Student: The target is a nitrate reductase from the Terrabacteria group, possibly just one domain of it, and the binder is a nanobody.

Target sequence: MIVNPGGSSNPENAGRIREIKQWVSEKLSLSDETTVMVTELRCTEPGCPPLETVIAIMEPEKPLQQHKIHKPVVEVEIEDILDIAGERTPGD

Starting nanobody: QVQLQESGGGLVQPGGSLRLSCAASGSISRYIFLGWYRQPPGKQREWVATIAHYDDTAYADSVKGRFAISRDNAKNTVYLQMNDLKPEDTAVYYCNAVSLSRTSWGQGTQVTVSS

Predicted structure:
């Protein structure tokens, strides 16, 4: 069940969301035509923190791609973004 | 898995408006991203607009300022308001719904903008 309030409208999240979008664009080498959205959801897995971050990447001619980070938005670090970049590259 | 059905397409003159609806067979409040894509004649399907949980929206550059995505969770419906339509907006429009594990697509509705 996805619950509810708060999320990306929180002023504290807004600044971090801007940072995350910038990191994603740079570290995944996304084009200027690509749009990134970041949102926060309740984690449903055992042992997770209560909140997790979902990143959506919208490229003009591709389906939406999503990536999940098991941290609230304010706890996401650049290292988490580098892990996403590694997931997109074979071998690593 | 939600089933999605688009409606509201049709023939309209340049400068006109249409409102597309996407009715879902189940609750749309469970989906992280709801969106609209379009496939112009002879071209690949392209992203148009997305609305996230908490109503953040994003648009392709070609439609910014002219199109507005919205949703009504009580009616399990996503909308695309299209204003100031141009011939290049002619396409089959598809809605989609994205959860953590699955993406669902509608069957499409034709929009034709012609003088």
């Amino acid at each position: 069940m996805i619950v509810n309030p708060g999320g990306s409208s929180n002023p504290e999240n807004a600044g971090r969301i801007r940072e995350i979008k910038q990191w994603v664009s740079e570290k995944l080498s996304l084009s200027d035509e690509t749009t990134v959205m970041v949102t926060e959801l309740r984690c449903t897995e055992p042992g997770c923190p209560p909140l997790e971050t979902v990143i959506a990447i919208m490229e003009p001619e591709k389906p939406l791609q999503q990536h999940k980070i098991h941290k609230p938005v304010v706890e996401v670090e650049i290292e988490d973004i580098l892990d996403i970049a590694g997931e997109r590259t074979p071998g690593d | 898995q939600v089933q999605l059905q688009e409606s509201g397409g049709g023939l309209v003159q340049p400068g006109g408006s249409l409102r597309l609806s996407c009715a879902a067979s189940g609750s749309i409040s469970r989906y992280i991203f709801l969106g609209w894509y379009r496939q112009p004649p002879g071209k690949q399907r392209e992203w148009v607009a997305t609305i996230a949980h908490y109503d953040d929206t994003a648009y392709a550059d070609s439609v910014k300022g002219r199109f507005a995505i919205s949703r009504d969770n009580a009616k399990n419906t996503v909308y695309l308001q299209m204003n100031d339509l141009k011939p290049e907006d002619t396409a089959v429009y598809y809605c989609n719904a994205v959860s953590l594990s699955r993406t669902s697509w509608g069957q499409g509705t034709q929009v034709t903008v012609s003088s």

How do they fit together?

Tutor: The structures and outcomes here are all computed predictions, not measurements. Numbering runs sequentially along each chain, without an antibody scheme.

The nanobody lies across the target's strands. In CDR1, Ile32 rests on target Leu41 and Val54, and Phe33 on Thr39, Val54, Ala56 and Leu64. In CDR2, Thr50, Asp56 and Ala58 gather around target Met37, while His53 meets Leu41. In CDR3, Ser99 makes a backbone hydrogen bond to target Gln66, and Leu100 lies against Lys68.

The framework joins in. Trp47 covers target Thr35 and Met58 and forms a backbone hydrogen bond with Pro60. Tyr37 touches target Pro63 and hydrogen-bonds to Leu64's backbone, while Glu46 sits near the like-charged target Glu61.

Student: Call the best design so far the template. Does S101K give the binder better affinity than the template has?

Tutor: No, predicted affinity is about equal. Neither serine nor lysine at this CDR3 position makes a lasting target contact, so the added charge apparently has no partner. The template stays.

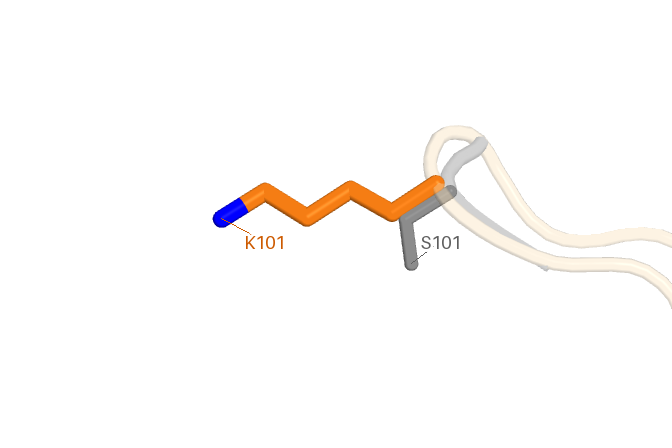
S101K, with no target residue near enough to draw; close-ups show the old side chain in gray, the new in orange and target residues in blue. The close-ups each come from a single predicted structure, whose polar contacts are dashed; the text follows the consensus of the predictions, so the two can differ.

Student: Tell me plainly whether T50V helps or harms binding.

Tutor: It harms predicted binding, so Thr50 stays. Valine swaps a hydroxyl for a methyl, keeping the contact with target Met37 and adding Met58. But binder Tyr37 loses target Pro63, and Trp47 loses its backbone bond to target Pro60. The local gain may come at the cost of the framework's fit.

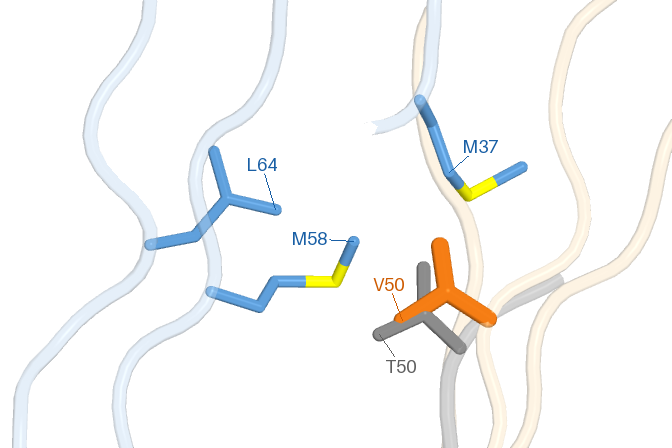
T50V with target Met37, Met58 and Leu64.

Student: Give me a call on A52D: keep, cut, or indifferent?

Tutor: Keep; predicted binding improves. In CDR2, alanine only grazes target Met37, whereas aspartate settles against it, and binder Leu100 gains a contact with target Leu41. The aspartate shows no salt bridge, so its benefit may be one of fit. This variant becomes the template.

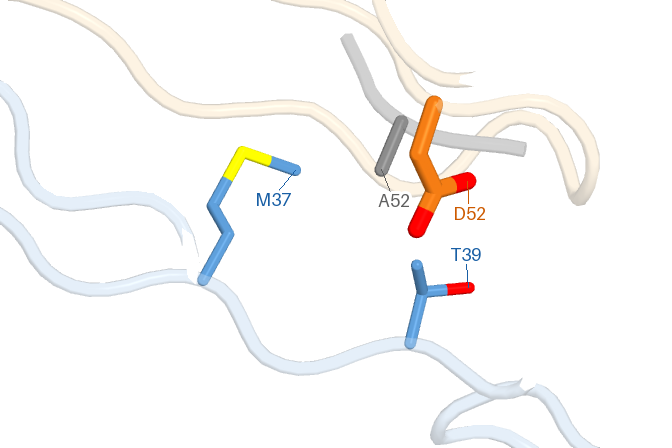
A52D with target Met37 and Thr39.

Student: What's the likely effect of Y54N?

Tutor: Likely no real change in binding. In the template, CDR2's Tyr54 lies against target Asn4, Gly6 and Gly7 and hydrogen-bonds to Glu40's backbone. Asparagine retains only Gly7, which suggests that the ring's other contacts are worth little overall. The template is unchanged.

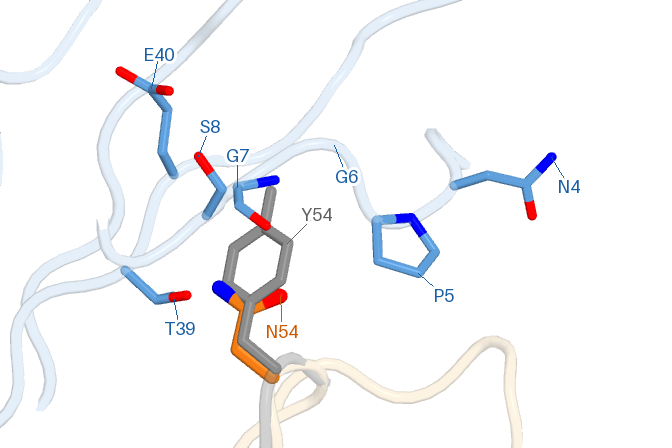
Y54N with target Asn4 through Ser8, Thr39 and Glu40.

Student: Does F33M improve on the template's affinity?

Tutor: No, predicted affinity is far poorer. Phe33 spans target Thr39, Val54, Ala56 and Leu64, and with methionine no reliable bound arrangement emerges. A flexible chain, though hydrophobic, probably cannot replace a broad, rigid ring on this patch. Phe33 stays.

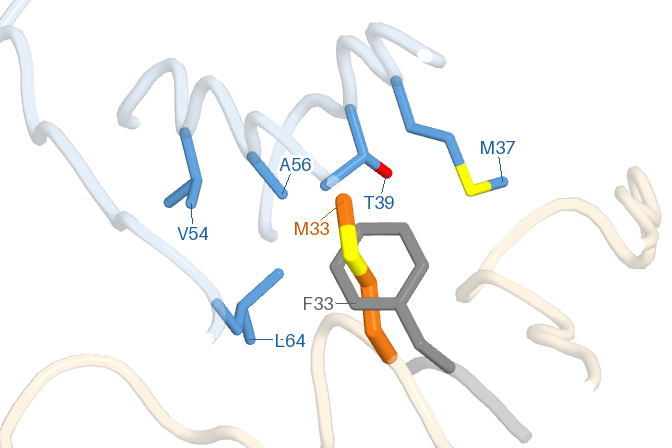
F33M with target Met37, Thr39, Val54, Ala56 and Leu64.

Student: Does I32P help or harm?

Tutor: It harms binding in the prediction, so it is dropped. The template's Ile32 touches target Val54, and proline reaches both Val54 and Leu41. Binder Val98 gains target Leu64, while Phe33 loses that residue and picks up target Met37 and Ile55. Proline's constrained backbone may push the neighboring ring into a less favorable seat.

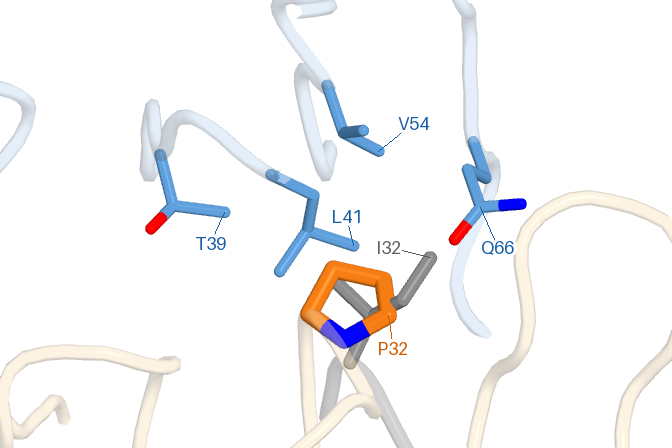
I32P with target Thr39, Leu41, Val54 and Gln66.

Student: Keep, cut, or indifferent on D52E?

Tutor: Cut; modelled binding worsens. Glutamate preserves the charge and the contact with target Met37, and adds a hydrogen bond to Thr39. However, binder His53 loses the template's hydrogen bonds to target Thr39 and Glu40's backbone, along with its Leu41 contact. The extra methylene seems to unsettle the adjoining loop.

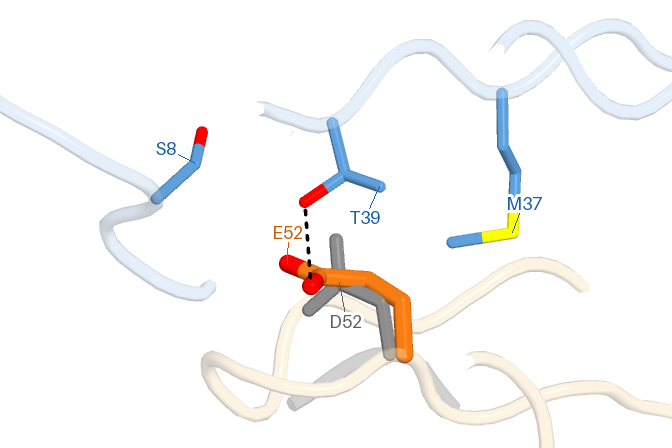
D52E with target Ser8, Met37 and Thr39.

Student: What should I expect from F33L?

Tutor: Likely a large loss in binding, so the template stands. The ring's contacts with target Thr39, Val54, Ala56 and Leu64 give way to a complex that cannot be placed with confidence. Leucine is strongly hydrophobic, but presumably lacks the flat face and reach needed here.

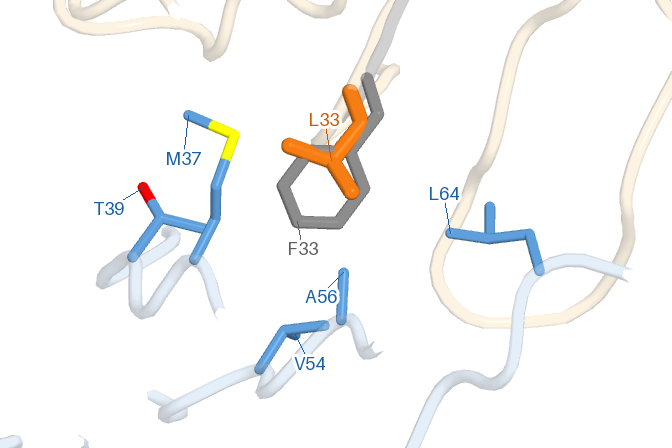
F33L with target Met37, Thr39, Val54, Ala56 and Leu64.

Student: Does F33V give better affinity than the template?

Tutor: No, computed affinity is much poorer, and again there is no trustworthy docking. Valine is shorter still and would probably leave much of the patch under Phe33 uncovered. Together, these substitutions suggest that hydrophobicity alone is insufficient, so phenylalanine remains.

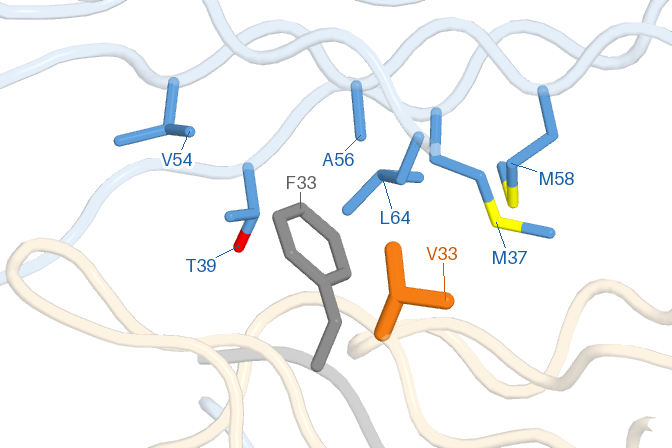
F33V with target Met37, Thr39, Val54, Ala56, Met58 and Leu64.

Student: Plainly, does Y54P help or harm?

Tutor: It harms predicted binding severely and is discarded. Proline gives up tyrosine's contacts with target Asn4, Gly6, Gly7 and Glu40, and merely brushes Thr39. Binder His53 also loses its hold on target Thr39, Glu40 and Leu41. Since asparagine is tolerated, the likelier problem is proline distorting CDR2, rather than the missing aromatic ring.

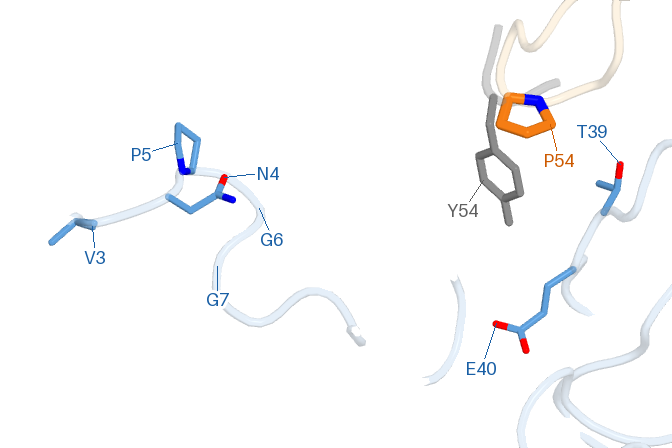
Y54P with target Val3 through Gly7, Thr39 and Glu40.

Student: What's your call on D52Y?

Tutor: Cut; predicted binding worsens sharply. Aspartate fits against target Met37, but the tyrosine variant has no dependable bound position. If glutamate already strains this spot, a bulky ring plausibly cannot fit.

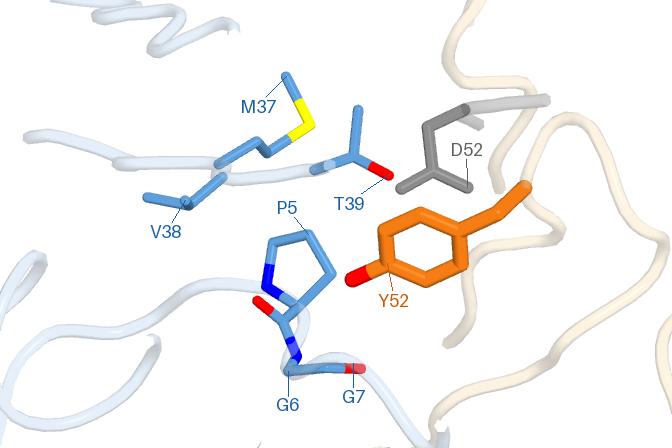
D52Y with target Pro5, Gly6, Gly7, Met37, Val38 and Thr39.

Student: What's the likely effect of D56R?

Tutor: Likely a loss in binding, so Asp56 stays. In the template, this CDR2 aspartate hydrogen-bonds to both the side chain and the backbone of target Ser8. Arginine keeps only the side-chain bond. A carboxylate can accept a bond from a backbone NH, which arginine's side chain cannot, and that may explain the difference.

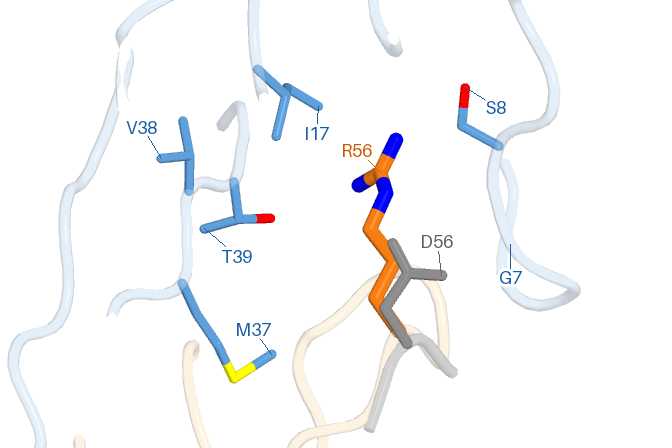
D56R with target Gly7, Ser8, Ile17, Met37, Val38 and Thr39.

Student: Does A58G raise affinity above the template's?

Tutor: No, predicted affinity falls a long way, and Ala58 remains. Its methyl rests on target Met37, which glycine hardly reaches. Binder Trp47 also loses its bond to target Pro60, and His53 its bonds to target Thr39 and Glu40. Lost packing and a floppier backbone could both loosen this side of the interface.

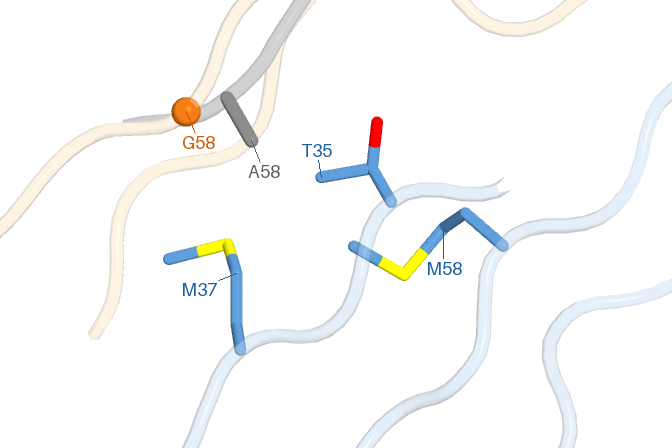
A58G with target Thr35, Met37 and Met58.

Student: Does D52L help or harm?

Tutor: It harms modelled binding greatly, so Asp52 stays. Leucine keeps target Met37 and adds Thr39, but binder Phe33 loses Thr39, Trp47 loses its bond to target Pro60, and His53 loses target Leu41. Leucine branches like aspartate but is bulkier and nonpolar, and it may crowd its neighbors.

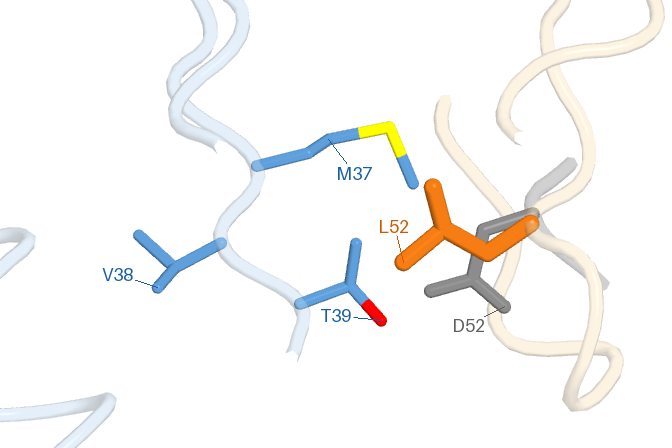
D52L with target Met37, Val38 and Thr39.

Student: Keep, cut, or indifferent on H53L?

Tutor: Indifferent; predicted binding is flat, and the template keeps His53. Histidine hydrogen-bonds to target Thr39 and Glu40's backbone and leans on Leu41. Leucine only skims target Met1, Thr39 and Leu41, while binder Tyr54 gains Thr39. That may compensate, but it also warns against blaming the other variants' losses on His53's bonds alone.

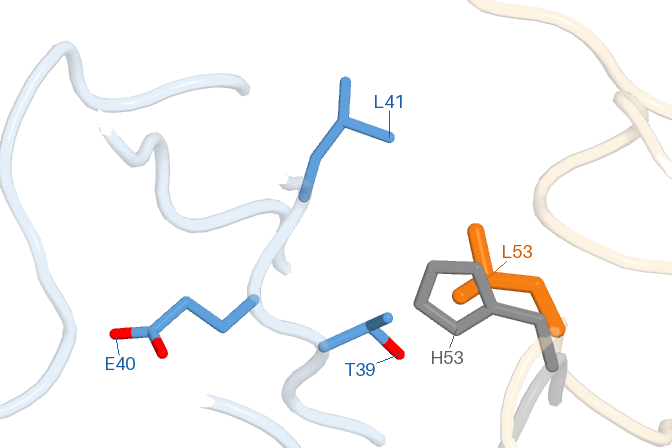
H53L with target Thr39, Glu40 and Leu41.

Student: What's the likely effect of Y54L?

Tutor: Likely a gain in binding, and this variant becomes the template. Tyrosine's packing against target Asn4, Gly6 and Gly7 and its bond to Glu40 give way to light touches on Gly6, Gly7, Thr39 and Glu40. These contacts don't explain the gain. With asparagine neutral and proline damaging, a medium-sized nonpolar side chain that leaves the backbone free may suit this spot.

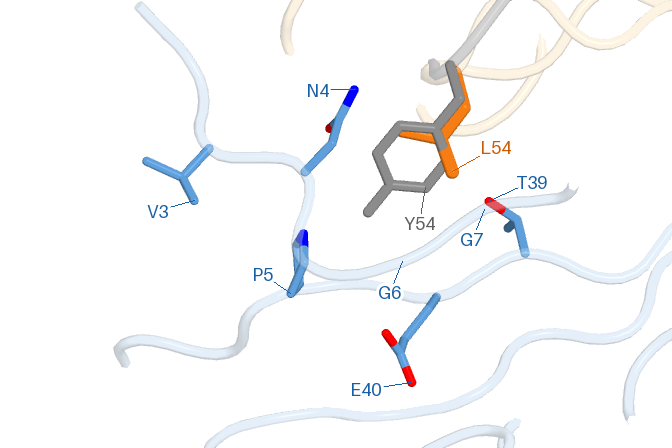
Y54L with target Val3 through Gly7, Thr39 and Glu40.

Student: Which design is best overall?

Tutor: The one carrying A52D and Y54L. It is predicted to bind far better than the start, with a confidently modelled interface.

Final nanobody: QVQLQESGGGLVQPGGSLRLSCAASGSISRYIFLGWYRQPPGKQREWVATIDHLDDTAYADSVKGRFAISRDNAKNTVYLQMNDLKPEDTAVYYCNAVSLSRTSWGQGTQVTVSS

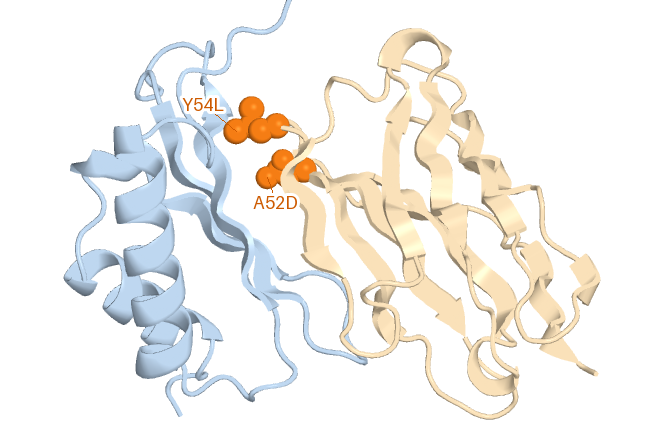
The final complex, with the target in pale blue, the binder in pale orange and side chains that differ from the start as orange spheres.

Student: So what does this target want from a binder?

Tutor: The predictions favor phenylalanine at binder position 33, covering target Thr39, Val54, Ala56 and Leu64, with isoleucine preferred to proline beside it. Around target Met37, they favor compact side chains: Thr50, Asp52 and Ala58. Aspartate beats arginine at 56, and leucine does best of the residues tried at 54. Position 53 accepts histidine or leucine, at least beside Tyr54, and 101 accepts serine or lysine.

Binder Tyr37 and Trp47 hold the target loop from Pro60 to Leu64, while Ser99 and Leu100 meet target Gln66 and Lys68. These contacts are present in both the starting and final designs, though no edit tests those residues directly.

The predictions argue against aliphatic replacements for Phe33, anything bulkier than aspartate at 52, proline at 32 or 54, and glycine at 58. They also caution against edits that add a local contact while disturbing neighboring ones.